The target is an acetyltransferase from Corynebacterium.

Target sequence: MNELREQMRNSQWHMPASGPENERTFRLVKEFNDLGNCDMKRGKENLTELFCNSPAAPQGHAPLNLEFGDNVEFGEGCFFNFGTTILAQAKVSFGARTMIGPHCSFITVGHPVEDHAMRAEGWEIAHPITIGKNCWFGTNITVLPGVTISDNCVIGAGTLVTKDVPYNSLVLGSPGKVVRTLDV

Starting minibinder: SEELTVDLNDPVQAARLFAAVFFGDPPDAEPDDLTIALGVEWASFLKNRALFMGPKPVTIDGPKKEVIIFTDVDEEGVDFTATAIITDLRDS

Predicted structure:
């Protein structure tokens, strides 16, 4: 593993990522996307190779937009729908049976907010995202860097998740707010 | 256990299924607009899953209850019926 990958995983400031893992990831993502959901068995085999450090392979619908497939982990029985984006400069993990609706984004990386010079130079920092088991994500949800969503949560369509979510929660809105506890 | 069967193409019925499963509401409770929106989107997920993954049920295995949802689709891929079997684990 090179120094850049370690900086990303340890939430250190780094320059934009490139290298063999993203070359591998982009090739395998292209292969998955080119299947066009027309061969579900081959699609799952492709996802198994793509998420090479994951304890289980998810099922999912292309298109997928992904960086650093080796940093993404799924528990058993996960599903992701059309247009999912995962930027895994830091680890992104999904617990068992979590289901991801269309056009959801899980973004571990950001740029400096106040340091204009660092931002102009392209500096990035990444923080891991952790999603529990039995979560359901509606359509067009964005999860920001460093967020932990605990078990059994429902995240409603259009939500921007900026803060950790306790278990058994319904979260709505932008920015997301816990609006009730679920009876699960 | 209790059994609830709904037409997933009917927004009110979809909402009632969603509310029964996730909110603990009685199956005949009148859903509000938010519950209808959540239910319709969840029904879209169930329909899509049935079309692409076949008859395999959805399982929700929580600490308070176990829910198993079977989604049936007609030959033309148009009419979707969901049957949820809800087992309350607190009463056993």
């Amino acid at each position: 593993m090179n120094e850049l990958r370690e900086q990303m995983r340890n939430s250190q400031w780094h320059m934009p990522a490139s290298g063999p893992e993203n070359e591998r990831t982009f090739r395998l993502v292209k292969e998955f996307n080119d299947l066009g959901n027309c061969d579900m068995k081959r699609g799952k085999e492709n996802l198994t190779e793509l998420f090479c450090n994951s304890p289980a392979a998810p099922q999912g619908h292309a298109p997928l937009n992904l960086e650093f497939g080796d940093n993404v982990e799924f528990g058993e029985g996960c599903f992701f729908n059309f247009g999912t984006t995962i930027l895994a400069q830091a680890k992104v993990s999904f617990g068992a049976r979590t289901m991801i609706g269309p056009h959801c984004s899980f973004i571990t990386v950001g740029h400096p907010v106040e340091d204009h010079a660092m931002r102009a130079e392209g500096w990035e920092i990444a923080h891991p995202i952790t999603i529990g088991k039995n979560c359901w994500f509606g359509t067009n949800i964005t999860v920001l860097p460093g967020v932990t969503i605990s078990d059994n949560c429902v995240i409603g369509a259009g939500t921007l998740v900026t803060k950790d979510v306790p278990y058994n929660s319904l979260v709505l809105g932008s920015p997301g707010k816990v609006v009730r506890t679920l009876d699960v | 256990s209790e059994e609830l069967t709904v037409d997933l193409n009917d927004p009110v019925q979809a909402a009632r299924l969603f509310a029964a499963v996730f909110f603990g509401d009685p199956p005949d409770a009148e859903p509000d607009d938010l519950t209808i929106a959540l239910g319709v989107e969840w029904a879209s997920f169930l329909k899509n899953r049935a079309l692409f993954m076949g008859p395999k049920p959805v399982t929700i295995d929580g600490p308070k209850k176990e829910v198993i949802i079977f989604t049936d689709v007609d030959e033309e891929g148009v009419d979707f019926t969901a049957t949820a079997i809800i087992t309350d684990l607190r009463d056993s």

All the structures and binding effects described here were predicted by computation, not measured in a laboratory.

We began with E41->W, in the binder's second helix. The glutamate lay against the target's W136 and hydrogen bonded to T139, including its backbone. The mutation was flagged as probably binding more loosely than the starting design, our reference at that point. No reliable pose emerged. Presumably a bulky indole could neither fit the space nor accept the hydrogen bonds that the carboxylate had.

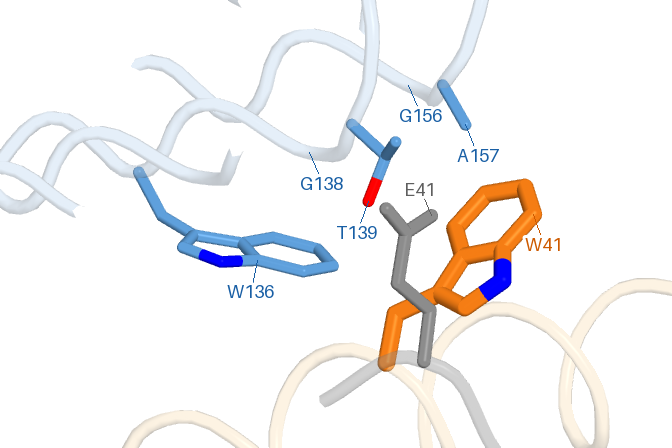
E41->W near target W136, G138 and T139, with the old side chain in gray, the new one in orange and target residues in blue. These views use one predicted model apiece and draw its polar contacts as dashes; the description keeps to bonds found in a majority of the models.

Next came F22->Y, in the first helix. The phenylalanine rested on the target's V154, L182 and V184, and its backbone hydrogen bonded to that of D183. When tyrosine was introduced, predicted binding improved, and this became the reference. The ring kept the same partners, while elsewhere binder F45 gained contact with target F79, and binder V58 with target M99. The hydroxyl showed no new hydrogen bond, so a subtle change in seating may have been responsible.

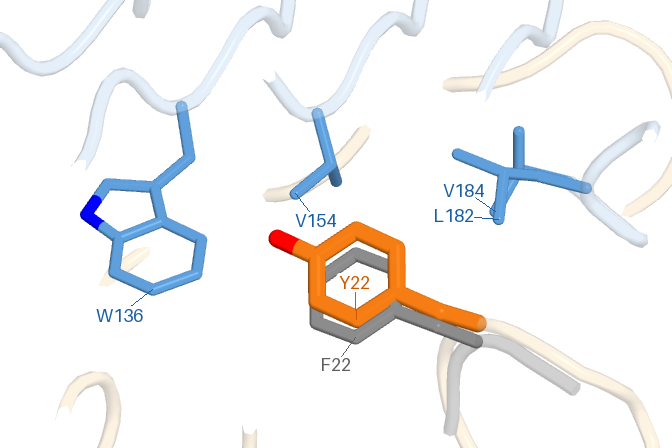
F22->Y beside target W136, V154, L182 and V184.

The third trial combined V21->A, F23->Y, F45->H and M53->F across the two helices. V21 only grazed the target's D183 and V184, while F23 lay on L170, R180 and L182, F45 on F79 and M99, and M53 on Q59 and F79. The set was judged likely to be detrimental to binding, relative to the reference. A21 and F53 kept their predecessors' partners, but Y23 lost L170, and H45 merely brushed N81, G101 and W136. New hydrogen bonds formed elsewhere, yet the hold on the target's D183 and V184 loosened. Lost hydrophobic packing was a plausible cause, though no single mutation could be blamed.

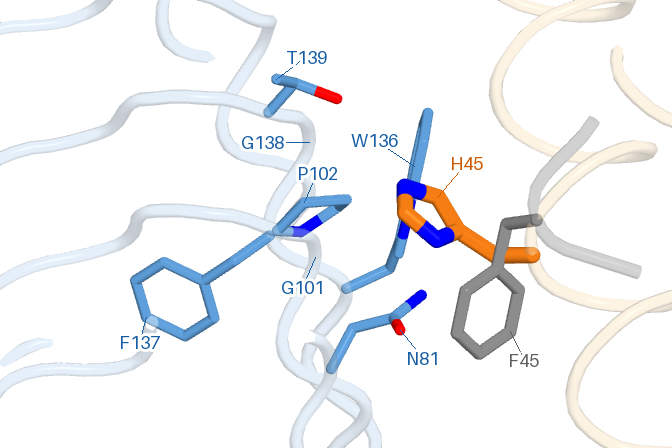
F45->H among target N81, G101, P102 and W136 to T139.

We then looked at F23->L alone, replacing the ring that spanned the target's L170, R180 and L182. It was flagged as probably a looser binder than the reference. Leucine retained only R180. Being hydrophobic was apparently not enough here, and the reach of the flat ring seemed to matter.

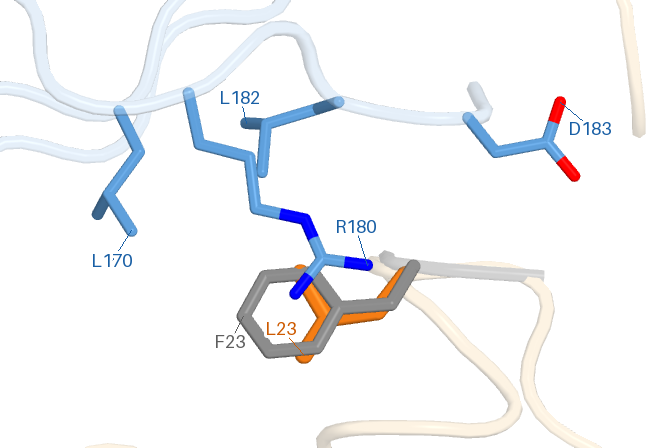
F23->L facing target L170, R180, L182 and D183.

L38->G removed a side chain in the second helix that sat against the target's L170. With glycine introduced, predicted binding declined sharply. The model could not settle on a dependable pose. Glycine offers no side chain to bury and also tends to destabilize helices, so either effect could have contributed.

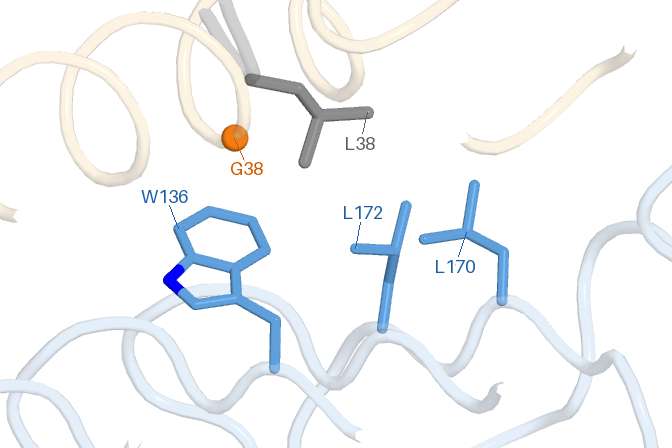
L38->G near target W136, L170 and L172.

With Y22->H we returned to the ring lying over the target's V154, L182 and V184. This was predicted to be highly detrimental to binding. Histidine kept V154 and the backbone bond to D183, but no longer packed against L182 or V184. A smaller, more polar ring probably covered this greasy patch less well than either phenylalanine or tyrosine.

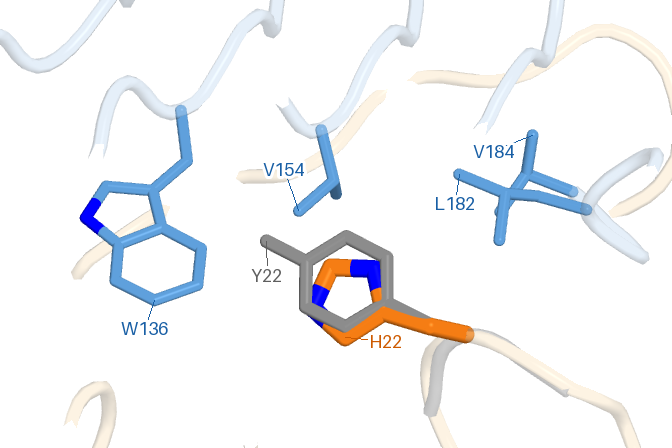
Y22->H with target W136, V154, L182 and V184.

T59->V lay on the binder's second strand, where threonine leaned on the target's R97. The prediction flagged it as probably tighter than the reference, and it was carried forward. Valine touched the same arginine, so the contacts alone did not explain the gain. It has much the same shape as threonine and suits a strand well, and a methyl in place of the hydroxyl may have sat better against the arginine's hydrocarbon stem.

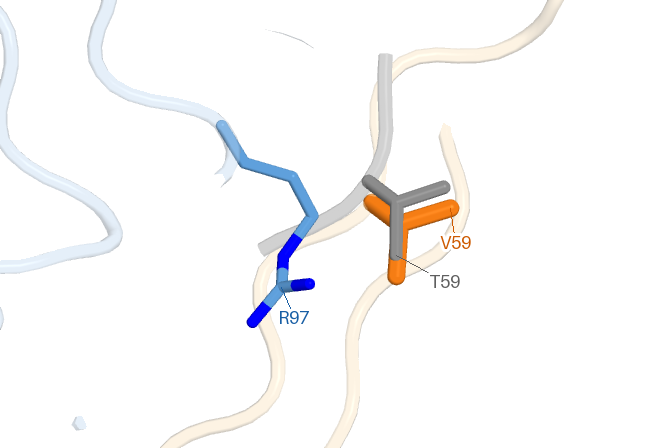
T59->V next to target R97.

N48->S shortened a residue in the second helix that hydrogen bonded to the target's N81. When it went into the reference, predicted binding held steady, and we kept the asparagine. Serine lost the bond and only skimmed H61. That bond apparently contributed little on balance, perhaps because water could satisfy the same groups.

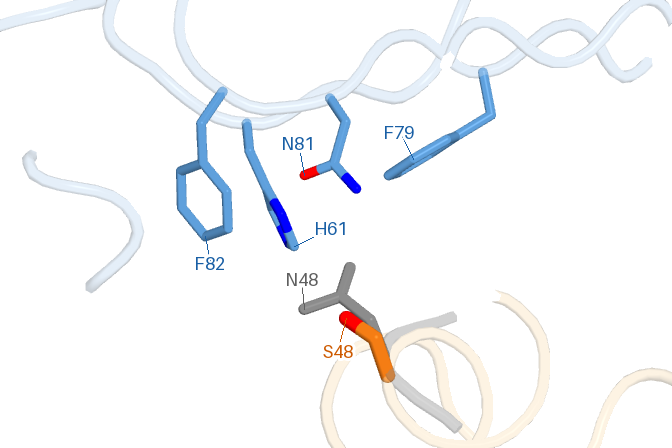
N48->S near target H61, F79, N81 and F82.

R90->Y changed a loop residue near the binder's C terminus, which formed a salt bridge with the target's D183. It was predicted to be neutral for binding, so the reference stood. Tyrosine found no lasting contact. The bridge may have been dispensable because the binder's K64 and K65 already paired with that aspartate.

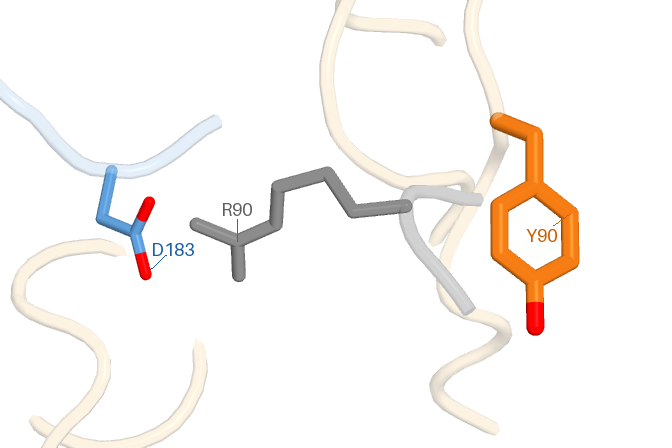
R90->Y with target D183.

G62->A added a methyl group on the second strand, where glycine had just brushed the target's N152 and V184. This was flagged as probably weaker in binding than the reference. Alanine packed against V184, but the neighboring binder residue P63 lost its own contact there. The new side chain seemed to trade one contact for another, which left the size of the effect unexplained.

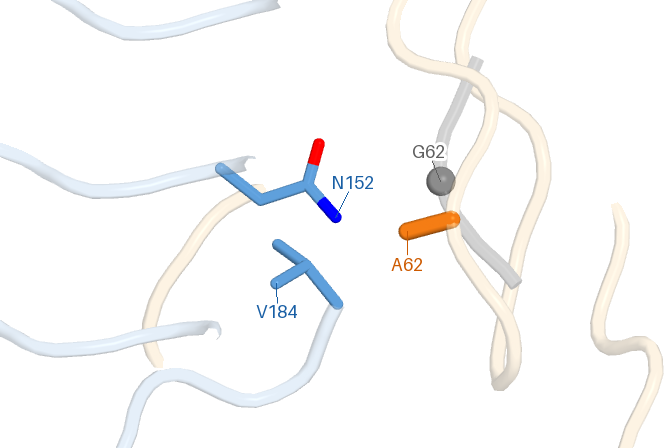
G62->A beside target N152 and V184.

Back on the second helix, M53->L replaced a methionine resting on the target's Q59 and F79. With leucine in place, computed binding stayed about the same, and methionine was retained. Both contacts survived, suggesting that either medium-sized hydrophobic side chain could serve.

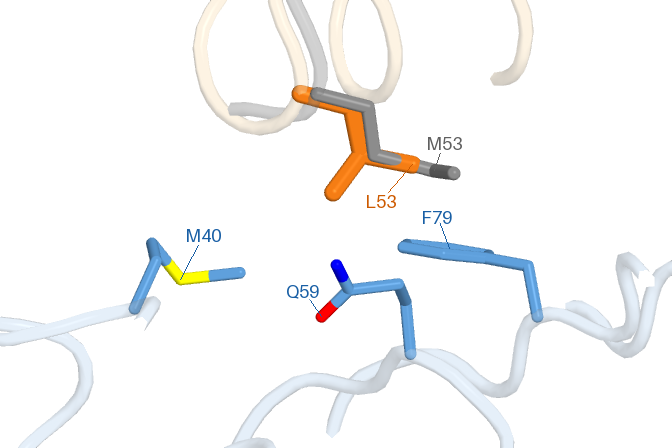
M53->L near target M40, Q59 and F79.

The next trial brought together L4->I, N48->S, V59->E and G62->T. L4, on the first strand, had no regular contact with the target. N48 bonded to the target's N81, V59 lay on R97, and G62 grazed N152 and V184. Together they were expected to harm binding relative to the reference. I4 stayed out of the interface, S48 only skimmed H61 and N81, and E59 made slight contact with R97 and N134, forming no salt bridge despite the opposite charge nearby. T62 reached V184, while the binder's P63, K64 and K65 gave up some contacts with D183 and V184. Since serine at 48 had been neutral alone, lost packing at 59 was one suspect, but it was not isolated.

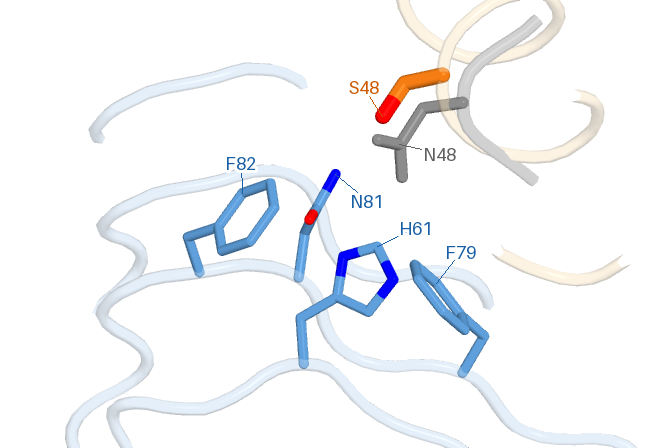
N48->S with target H61, F79, N81 and F82.

Then came E41->D, W42->F and F45->D in the second helix, along with G62->T. E41 touched the target's W136 and G138 and bonded to T139, W42 lay on W136, F45 covered F79 and M99, and G62 lightly met N152 and V184. The combination was flagged as probably tighter than the reference, and all four mutations were carried forward. D41 kept W136 and the bonds to T139, F42 stayed on W136, and D45 exchanged hydrophobic packing for hydrogen bonds to N81 and W136. T62 met V184, with the same neighboring losses as in the previous trial. Binder F18 also gained target V154, and binder I60 gained target N134. Smaller side chains may have let the helix settle into a better polar fit, but this trial could not divide the credit.

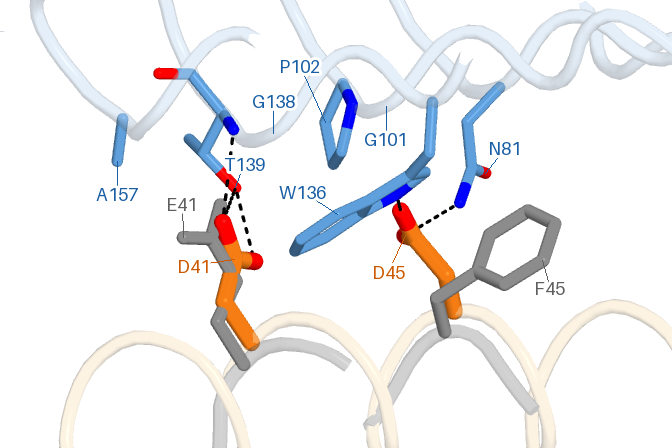
E41->D and F45->D among target N81, G101, P102, W136, G138, T139 and A157.

L38->A again trimmed the leucine that lay against the target's L170. When it was introduced into the new reference, predicted binding fell steeply. Alanine lost L170 and only brushed W136, and binder I60 came away from target N134. Alanine is comfortable in a helix, so this suggested that missing bulk, more than helix flexibility, had also been the trouble with glycine.

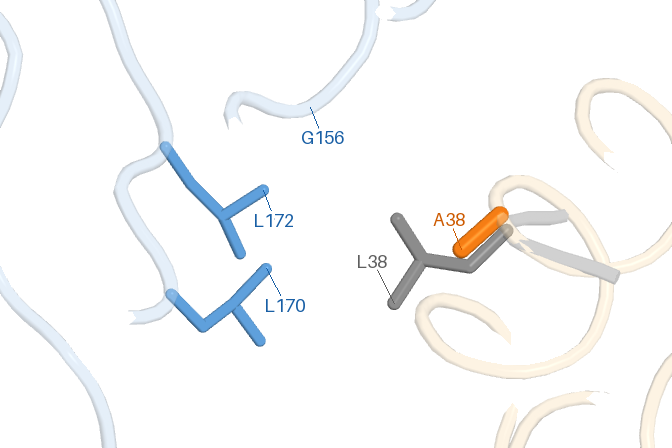
L38->A near target G156, L170 and L172.

D41->E restored the original glutamate, where aspartate had been touching the target's W136 and bonding to T139. It was predicted to be strongly detrimental relative to the reference. Glutamate kept those contacts and regained G138, but the binder's D45 and N48 both lost their hydrogen bonds to target N81. One extra methylene probably shifted the helix enough to disturb its neighbors. So the shorter acid mattered in this setting, although that did not show it would have helped by itself earlier.

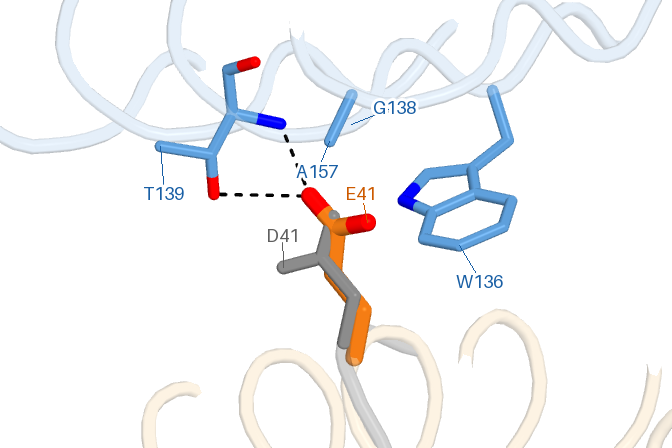
D41->E with target W136, G138, T139 and A157.

F23->K, D41->S, F52->L and M53->W were tried together. F23 spanned the target's L170, R180 and L182, D41 engaged W136 and T139, F52 lay on M40 and H61, and M53 on Q59 and F79. The set was flagged as probably far looser than the reference. K23 lost both leucines and brought a positive charge close to R180, while S41 kept W136 but no longer bonded to T139. L52 swapped M40 for F82, and W53 spread onto M40, G60 and H61 as well. Binder N48 lost its hydrogen bonds, and I60 its packing. Charge repulsion and lost anchoring plausibly outweighed the tryptophan's wider coverage, though their effects could not be separated.

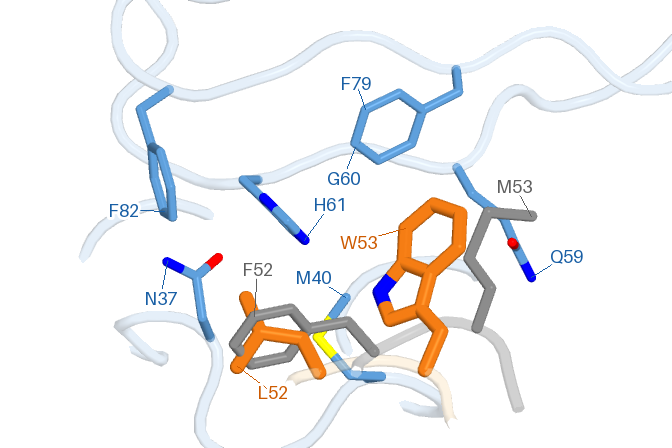
M53->W and F52->L among target N37, M40, Q59, G60, H61, F79 and F82.

Another trial combined L38->M, I60->V, K64->R and K65->R. L38 rested on the target's L170, and I60, on the second strand, on N134. The lysines, in a loop and at the start of the third strand, both formed salt bridges with D183 and touched V184. With these introduced, predicted binding declined greatly. M38 and R64 kept their partners, but V60 hardly reached N134, and R65 retained only a hydrogen bond to the backbone of D183. Binder Y22 shifted toward target W136, losing L182 and its backbone bond to D183. Conservative as each swap looked, together they seemed to unseat the binder from the target's C-terminal tail.

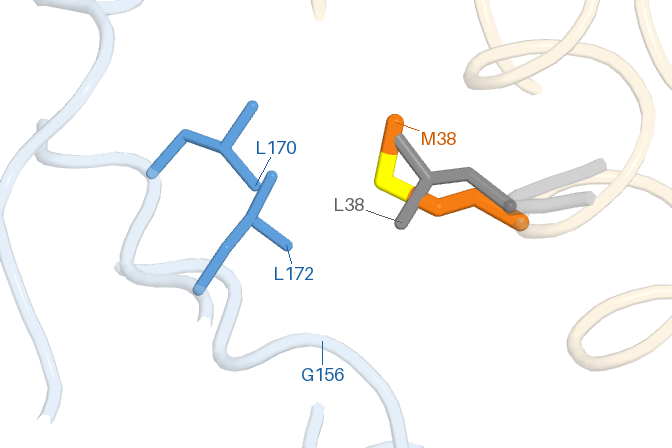
L38->M near target G156, L170 and L172.

The best design overall was therefore the one from the thirteenth trial, carrying F22->Y, E41->D, W42->F, F45->D, T59->V and G62->T. It was predicted to bind far better than the start, with a confidently modelled interface.

Its sequence: SEELTVDLNDPVQAARLFAAVYFGDPPDAEPDDLTIALGVDFASDLKNRALFMGPKPVVIDTPKKEVIIFTDVDEEGVDFTATAIITDLRDS

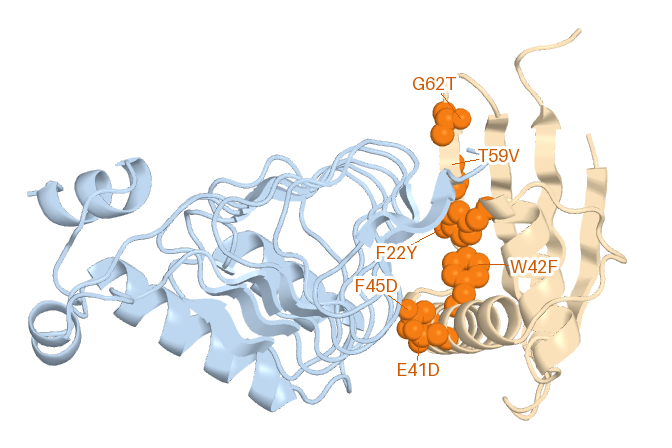
The final complex, with the target in pale blue, the binder in pale orange and side chains that differ from the start as orange spheres.

So what did this target want? The predictions favored substantial hydrophobic side chains over its V154, L170 and L182: tyrosine at binder position 22, phenylalanine at 23 and leucine at 38. Around the target's W136, T139 and N81, they favored a short acid at 41, in company with phenylalanine at 42 and aspartate at 45. Valine was preferred at 59, against R97, and the best design kept lysines at 64 and 65 beside the target's D183. Binder positions 48, 53 and 90 tolerated the single swaps tried, while 62 gave mixed results.

The predictions argued against shrinking 22, 23 or 38, and against lengthening or enlarging the residue at 41. With less certainty, because these came in groups, they also disfavored a positive charge facing the target's R180 and giving up the hydrogen bonds to its T139.